# Antibody Fv designs against elongation factor Tu from Actinomycetes

Target sequence: MGFFRKSEARDAPASKPGTPFTFRVDDMFTITGRGRVFTGVVESGEVVIGTSAALVLDDRVLPGRVARIEARRRKSQTLRSGETGGVFLDGITTEDLPLRHSDGDMRVDVTALKGALIRSSD

Starting Fv, with heavy chain (HC) and light chain (LC) residues numbered sequentially and prefixed to distinguish them from the target's: VH: EVKLVESGGGLVQPGGSRKLSCAASGFTFDDYYMAWVRQAPGKGPEWVAFIPWDDDDIYYADTVTGRFTISRENAKNTLYLEMSSLRSEDTAMYYCARGMREGWYPGVLDYWGQGTSVTVSS VL: DVVMTQTPLSLPVSLGDQASISCRSSQSLVNEDGNTNLHWYLQKPGQSPKLLIYKASNRFSGVPDRFSGSGSGTDFTLKISRVEAEDLGVYFCSQSTELPITFGGGTKLEIK

In silico complex, binder last:
């Protein structure tokens, strides 16, 4: 019924859904109505929707799942080595991220996210 | 130059239906979020709906959910609003508006059409 | 919903005056990413709204530098250093931090 409990995508039976990957985070934005996107570049491998992945910070590792990919301002199923784009992760809440005080408010410390890695897990 | 031209308004009886259109030109239409915003006489604007360029994450104001449908035909550079079960409180000028792309901020409406008037009256 | 409250409702001025328009939100407009999603629009008589300022203080393309936006958290101000005839109309603030996107009720800038 629903989506794919079947097999994966990419290629029939061509290849596994994606290779191990590392994506370097350059920035983070919250898009009203769509949620949090990590922007940056794929340093190795290929980011694929549905892949288990972790946001690796200096002091912690946050498990998640690749929920959405945007490349060249378009929804995409993948993001390949050397490409820039945006990766949306499920499973990470604001409270999981580095926070800082700013004028009496607690907000994501985006500076602490620059250079973090999103890596495939499993 | 960016142009947005709405059409399809007019007088409608309560419970009636109407389909609005917005013809877009002067930009790459399918790169942008689009919105409908309405303004009742003497009031501030009221956001009605967003539609992204790929139409996956459509959002409606609670006041219109279930009665209005936003859609787009990217090949025709046209945005639509199908309205049903119209009520007197739906009486307003209806504007087509473009979401700003700078910094991933679709909630900023950088260009607005001239509007088309919908009047719901017995 | 986030309520946007503007003051004053009407602001009579002479041409050349400085004008100041206030907008207050019912909750902080600073997004989790640190951006402040407060925007200003001008609606001239018989026209649709036009964007002036986005993210509290950024002037949109073609907007003269006599317009400036400032503020933090919940309290925001639009200033016009020297009012010109083309500045007359109704000013709206708007927030896009949360859905639904909401607008203030407007401030009418008009000649004394």
């Amino acid at each position: 019924m629903g989506f794919f409990r079947k097999s994966e995508a990419r290629d029939a039976p061509a290849s596994k859904p994606g290779t191990p990957f590392t994506f370097r985070v350059d920035d983070m934005f919250t898009i009203t109505g769509r949620g949090r996107v990590f922007t940056g570049v794929v340093e190795s491998g290929e980011v694929v929707i549905g892949t288990s992945a972790a946001l690796v910070l200096d002091d912690r590792v946050l498990p998640g799942r690749v929920a959405r990919i945007e490349a060249r301002r378009r929804k995409s199923q993948t993001l390949r080595s050397g490409e820039t784009g945006g990766v949306f992760l499920d499973g990470i809440t604001t409270e999981d991220l580095p926070l800082r005080h700013s004028d009496g408010d607690m907000r994501v410390d985006v500076t602490a996210l620059k250079g973090a890695l999103i890596r495939s897990s499993d | 130059e960016v142009k947005l031209v709405e059409s399809g308004g007019g007088l409608v009886q309560p419970g009636g239906s109407r389909k609005l259109s917005c013809a877009a030109s002067g930009f790459t239409f399918d790169d942008y979020y689009m919105a409908w915003v309405r303004q009742a006489p003497g009031k501030g604007p009221e956001w009605v709906a967003f539609i992204p360029w790929d139409d996956d994450d459509i959002y409606y104001a609670d006041t219109v959910t279930g009665r209005f449908t936003i859609s787009r035909e990217n090949a025709k550079n046209t945005l639509y609003l199908e309205m049903s079960s119209l009520r007197s409180e739906d009486t307003a000028m209806y504007y087509c508006a473009r979401g700003m792309r700078e910094g991933w901020y679709p909630g900023v409406l950088d260009y607005w059409g001239q509007g088309t008037s919908v009047t719901v009256s017995s | 919903d986030v309520v946007m409250t503007q003051t004053p409702l009407s602001l009579p001025v002479s041409l050349g005056d400085q004008a100041s328009i206030s907008c207050r939100s019912s909750q902080s407009l600073v997004n989790e990413d640190g951006n402040t999603n407060l925007h200003w629009y001008l609606q001239k008589p018989g026209q649709s709204p036009k964007l002036l300022i986005y993210k509290a203080s950024n002037r949109f393309s073609g907007v003269p530098d006599r317009f400036s936006g400032s503020g933090s958290g919940t309290d925001f101000t639009l200033k016009i250093s020297r009012v010109e005839a083309e500045d007359l109309g109704v000013y709206f603030c708007s927030q896009s931090t949360e859905l639904p996107i909401t607008f203030g009720g407007g401030t009418k800038l008009e000649i004394k």

All structures and outcomes here are computed, and none has been confirmed by experiment.

## Phenylalanine in place of HC Trp104, serine in place of LC Glu32

This design is predicted to fall far short of the starting Fv, the current lead. HC Trp104 in CDR-H3 lies against Phe29, Ile31, Val37, Thr39 and Glu70 on the target's strands. LC Glu32 in CDR-L1 forms a salt bridge with Arg36 and hydrogen bonds with Thr30, Thr94 and the Val108 backbone. With both shortened, no reliable binding arrangement emerges, suggesting that at least one is an anchor.

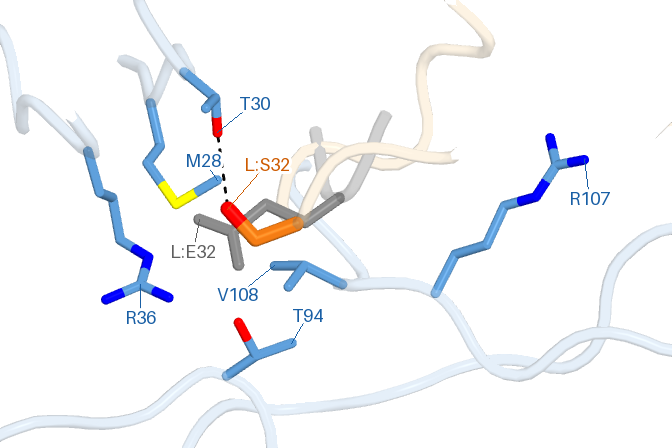
Serine in place of LC Glu32 near Thr30, Arg36 and Thr94, with the old side chain gray, the new one orange and target residues blue. In every panel, a dashed line is a polar contact in that particular model; the discussion ignores those that don't recur across predictions.

## Phenylalanine in place of both HC Tyr59 and HC Tyr105

In this variant, the modelled interaction is strengthened, and it becomes the current lead. HC Phe59 in CDR-H2 gives up the tyrosine's hydrogen bond to the Gly33 backbone but still rests on that glycine. HC Tyr105 only grazes Phe29, and its replacement makes no lasting contact. Two LC hydrogen bonds to Arg107 also disappear. The hydroxyls seem dispensable, but the contacts do not explain the gain.

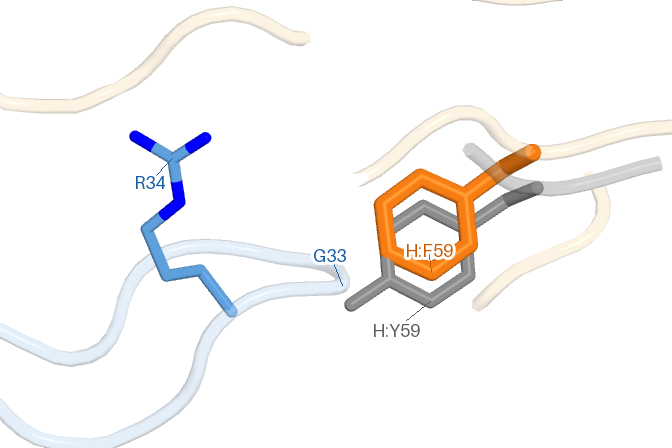
Phenylalanine in place of HC Tyr59, beside Gly33 and Arg34.

## Glutamine in place of HC Pro106

With this mutation, the Fv is expected to bind more tightly, and it takes over as the current lead. Glutamine keeps proline's contact with Ile31 and adds a hydrogen bond to the backbone of Thr32 in the adjoining loop. A polar tip on this CDR-H3 residue plausibly outweighs the contacts HC Trp53 loses with Arg73.

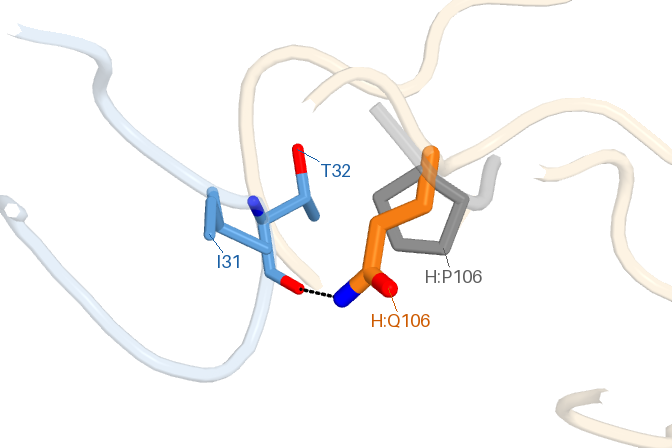
Glutamine in place of HC Pro106, beside Ile31 and Thr32.

## Alanine in place of HC Asp31, valine in place of HC Asp57

The predicted effect on binding is strongly detrimental. HC Asp31 in CDR-H1 pairs with Arg74, and HC Asp57 in CDR-H2 with Arg34. Alanine holds no contact, while valine only brushes Arg34 and Arg68. Removing two negative charges from such a basic surface is the likely cost, though their shares cannot be separated.

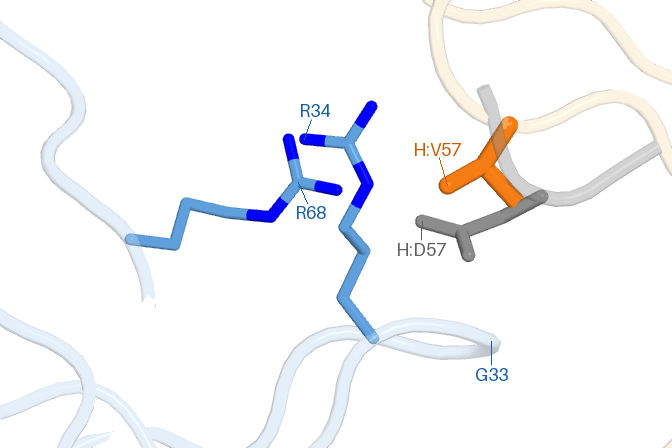
Valine in place of HC Asp57, near Arg34 and Arg68.

## Glutamate in place of HC Asp30, proline in place of HC Asp31

This pair is computed to underperform the current lead by a wide margin. HC Asp30 has only a marginal contact with Arg74, and glutamate has no stable one. Proline gives up the salt bridge to Arg74 and merely skims Arg72, while CDR-H2 loses bridges to Arg68 and Lys75. Both designs lacking HC Asp31 fare poorly, which hints that its charge matters.

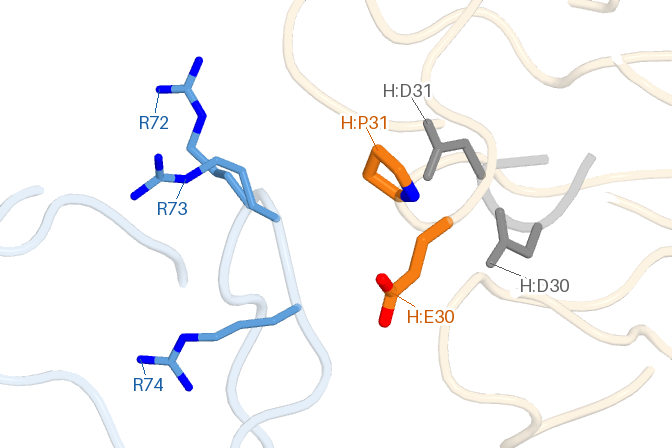
Glutamate and proline in place of HC Asp30 and HC Asp31, near Arg72, Arg73 and Arg74.

## Lysine in place of HC Arg101

In the lysine variant, the predicted interaction is weakened. Both residues lie against Arg73 despite sharing its charge, so the contacts say little about why. Arginine's flat guanidinium group can stack on another arginine, which lysine's amine may be unable to mimic.

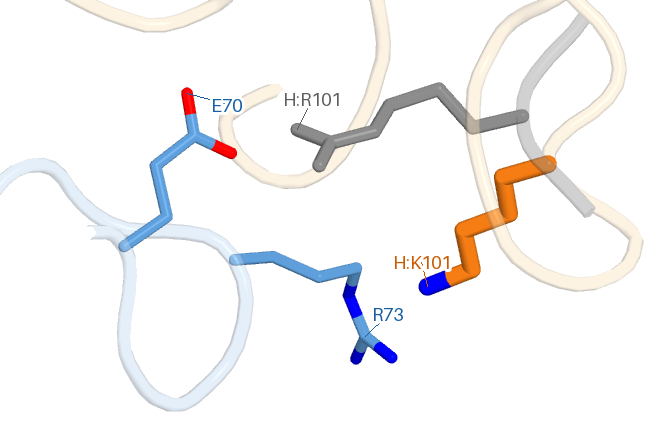
Lysine in place of HC Arg101, near Glu70 and Arg73.

## Glutamate in place of HC Asp57, tyrosine in place of HC Trp104

This design is modelled to bind more loosely than the current lead. Glutamate preserves the salt bridge to Arg34, but nearby HC Asp54 loses its bridges to Arg34 and Arg68. Tyrosine covers Phe29, Ile31, Val37 and Thr39, yet misses Glu70, Gly85 and Gly86, which tryptophan reaches. The smaller ring, the longer acid or both could be responsible.

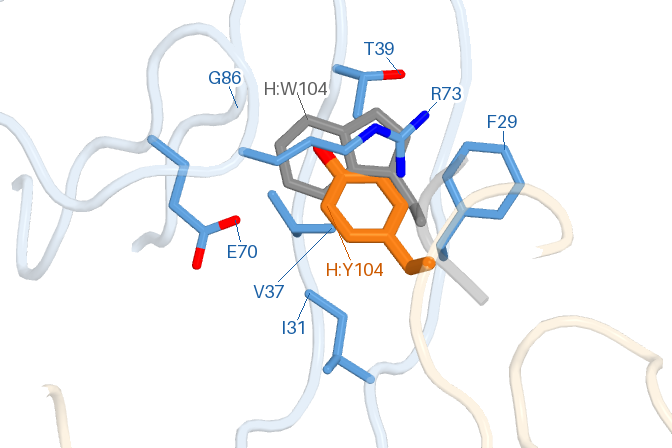
Tyrosine in place of HC Trp104, with Phe29, Ile31, Val37, Thr39, Glu70 and Gly86.

## Phenylalanine in place of HC Asp54

The computed effect of this mutation is severely unfavorable. The aspartate bridges Arg34 and Arg68, whereas phenylalanine leans on Arg74 and the whole Fv shifts. HC Asp31 loses its bridge to Arg74, and HC Arg101 leaves Arg73. A bulky, uncharged ring probably fits badly among these basic side chains.

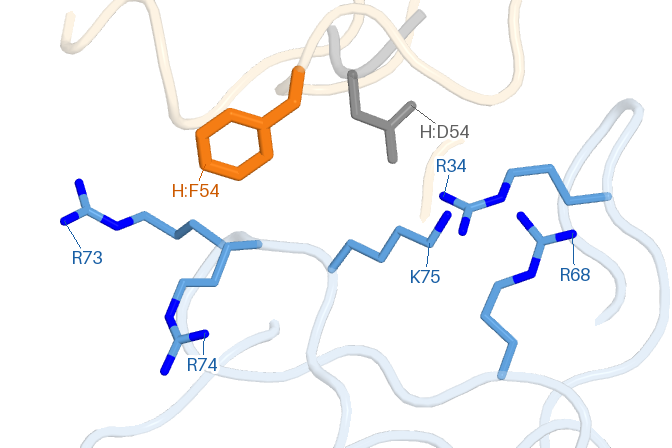
Phenylalanine in place of HC Asp54, among Arg34, Arg68, Arg74 and Lys75.

## Valine in place of HC Pro52, asparagine in place of LC Ser96

This design is predicted to outperform the current lead and replaces it. Valine in CDR-H2 turns proline's glancing contact with Arg34 into steady packing, while asparagine in CDR-L3 keeps serine's backbone hydrogen bond to Thr32. HC Asp57 also settles against Arg34, and HC Asp55 takes over the Lys75 bridge from HC Asp56. HC Asp54 loses both its bridges, so these are apparently not essential. Closer packing around Arg34 may explain the gain, although neither mutation is tested alone.

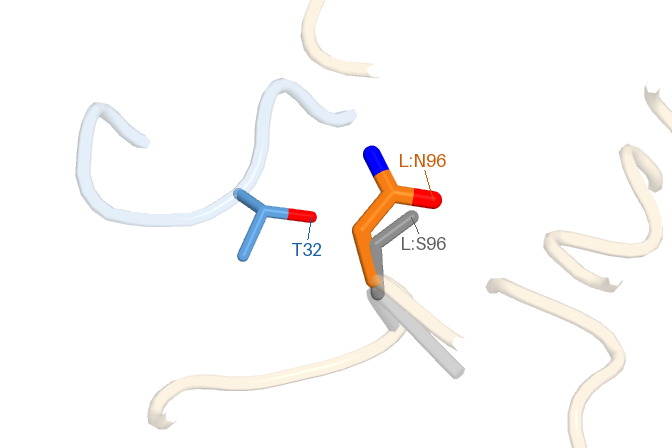
Asparagine in place of LC Ser96, beside Thr32.

## Serine in place of HC Arg101, threonine in place of LC Asp33

In this variant, the modelled interaction is weaker. HC Arg101 in the current lead bridges Glu70 as well as lying against Arg73, while serine offers only a hydrogen bond to Arg73. LC Asp33 contacts Met28, Phe29 and Thr30 and hydrogen-bonds to the Thr30 backbone, whereas threonine touches Val110 instead. Either loss could outweigh the relief of repulsion near Arg73.

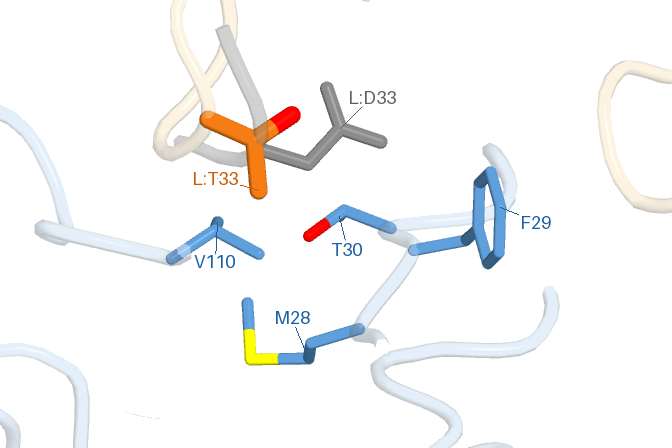
Threonine in place of LC Asp33, with Met28, Phe29, Thr30 and Val110.

## Glutamine in place of HC Asp56, tryptophan in place of LC Leu99

With these mutations, the Fv is expected to bind far more loosely. Glutamine, like the aspartate, hardly reaches Lys75, and tryptophan extends leucine's contact with Thr32 to Gly33. The local changes do not explain so large a drop. Elsewhere, HC Val52 leaves Arg34, and HC Trp53 and HC Asp55 leave Lys75, so the added bulk or lost charge may unsettle CDR-H2.

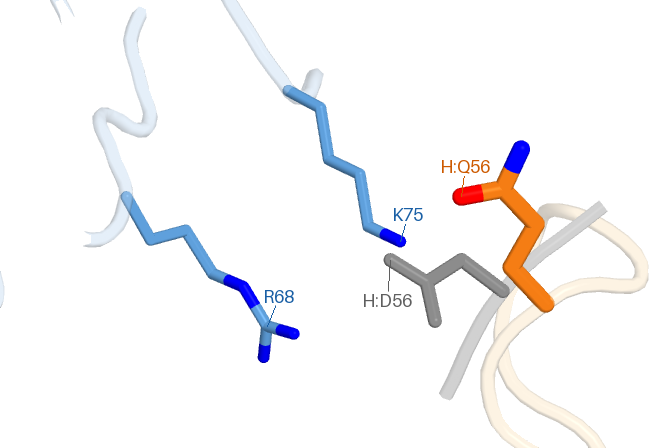
Glutamine in place of HC Asp56, near Arg68 and Lys75.

## Isoleucine in place of HC Phe59

The predicted effect on binding is detrimental. Phenylalanine now spans Gly33 and Arg34, but isoleucine reaches only Gly33, and HC Asp57 also stops packing against Arg34. Hydrophobicity alone seems insufficient here, perhaps because a flat ring covers both residues better.

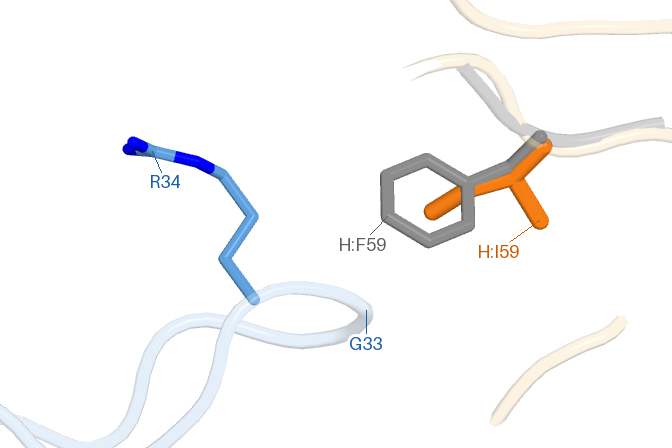
Isoleucine in place of HC Phe59, beside Gly33 and Arg34.

## Arginine in place of HC Phe59, aspartate in place of LC Ser28

This pair is computed to underperform the current lead. Arginine trades the ring's packing for a hydrogen bond to the Gly33 backbone. Aspartate replaces serine's hydrogen bond to Asp105 with a close approach of two negative charges. Both changes are plausible costs, and the second is a reminder that the target is not basic everywhere.

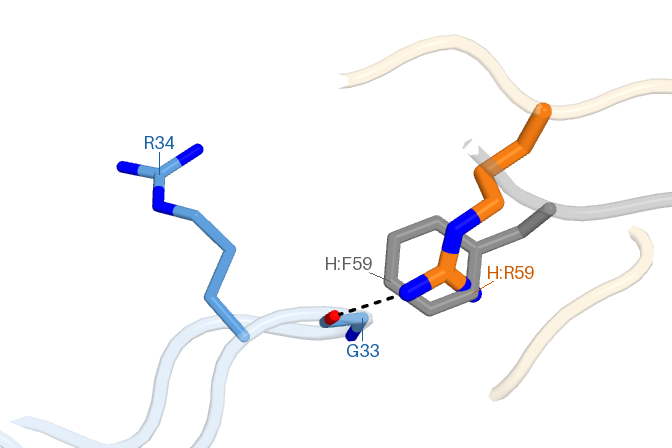
Arginine in place of HC Phe59, beside Gly33 and Arg34.

## Methionine in place of HC Tyr33, histidine in place of HC Asp56

In this variant, the predicted interaction is weakened. HC Tyr33 has no persistent contact in the current lead, and methionine only grazes Arg34. Histidine presses on Lys75 more than the aspartate does, but HC Trp53 and HC Asp55 lose their hold on that lysine. The new contact may displace more useful ones.

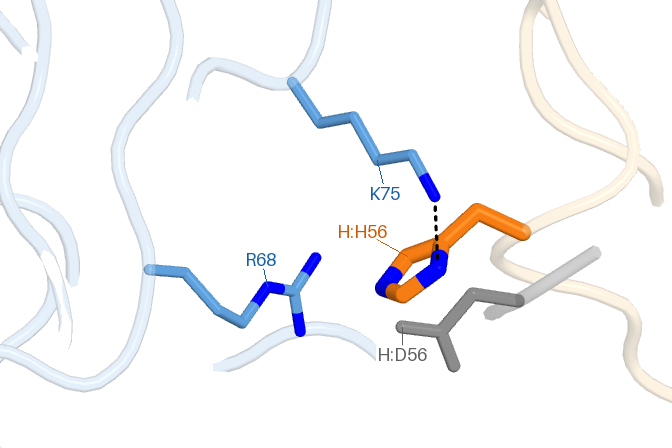
Histidine in place of HC Asp56, near Arg68 and Lys75.

## Histidine in place of HC Trp53, threonine in place of LC Leu99

This design is modelled to bind more loosely than the current lead. Tryptophan lies across Glu70, Arg74 and Lys75, while histidine makes only a hydrogen bond to the Arg73 backbone. Threonine scarcely reaches Thr32, where leucine rests. Both mutations reduce packing, the likeliest reason for the decline.

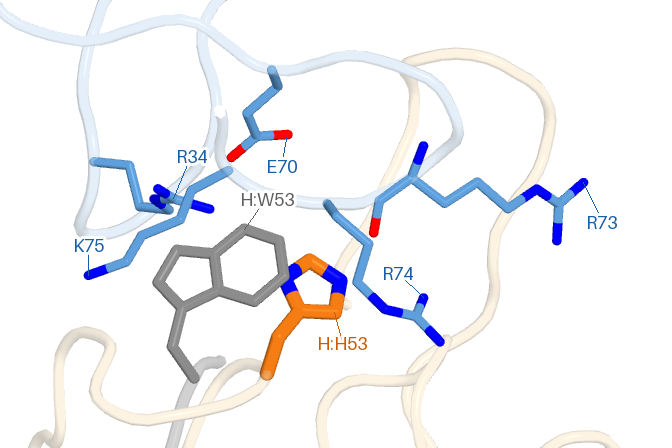
Histidine in place of HC Trp53, near Glu70, Arg73, Arg74 and Lys75.

## The resulting Fv

The best design carries HC Val52, HC Phe59, HC Phe105, HC Gln106 and LC Asn96. It is predicted to bind far better than the starting Fv, with a confidently modelled interface.

Final sequence: VH: EVKLVESGGGLVQPGGSRKLSCAASGFTFDDYYMAWVRQAPGKGPEWVAFIVWDDDDIFYADTVTGRFTISRENAKNTLYLEMSSLRSEDTAMYYCARGMREGWFQGVLDYWGQGTSVTVSS VL: DVVMTQTPLSLPVSLGDQASISCRSSQSLVNEDGNTNLHWYLQKPGQSPKLLIYKASNRFSGVPDRFSGSGSGTDFTLKISRVEAEDLGVYFCSQNTELPITFGGGTKLEIK

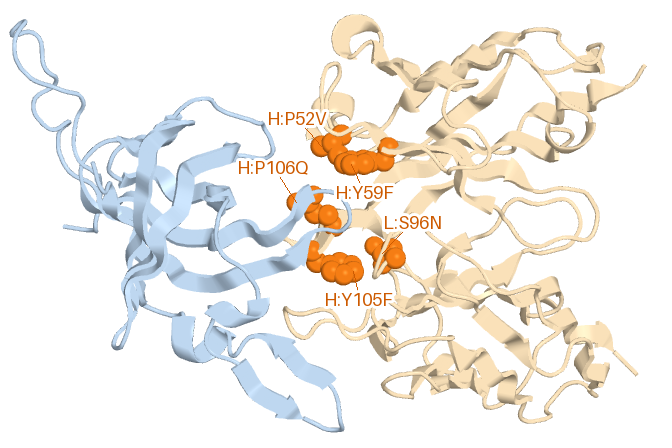
The whole final complex, with the target pale blue, the Fv pale orange and the mutated side chains as orange spheres.

## What the target wants from a binder

The predictions favor a large aromatic over the strand surface around Phe29, Val37 and Thr39, supplied by HC Trp104. Beside it, LC Glu32 and LC Asp33 provide short-range polar contacts with Thr30, and the glutamate also pairs with Arg36. Support for these side chains comes from paired mutations, so their individual weights are uncertain.

Against the basic patch of Arg34, Arg68 and Arg73 to Lys75, the models favor acids at HC 31, 55 and 57, together with close packing from HC Val52, HC Trp53 and HC Phe59. Single mutations support a ring at HC 59, arginine over lysine at HC 101, and glutamine at HC 106, which rests on Ile31 and finally hydrogen-bonds to Arg34. The LC meets Thr32 through backbone hydrogen bonds and the medium-sized LC Leu99.

The predictions argue against shrinking either tryptophan, stripping acids from the HC loops, putting a bulky ring at HC 54, or placing a negative charge beside the target's Asp105.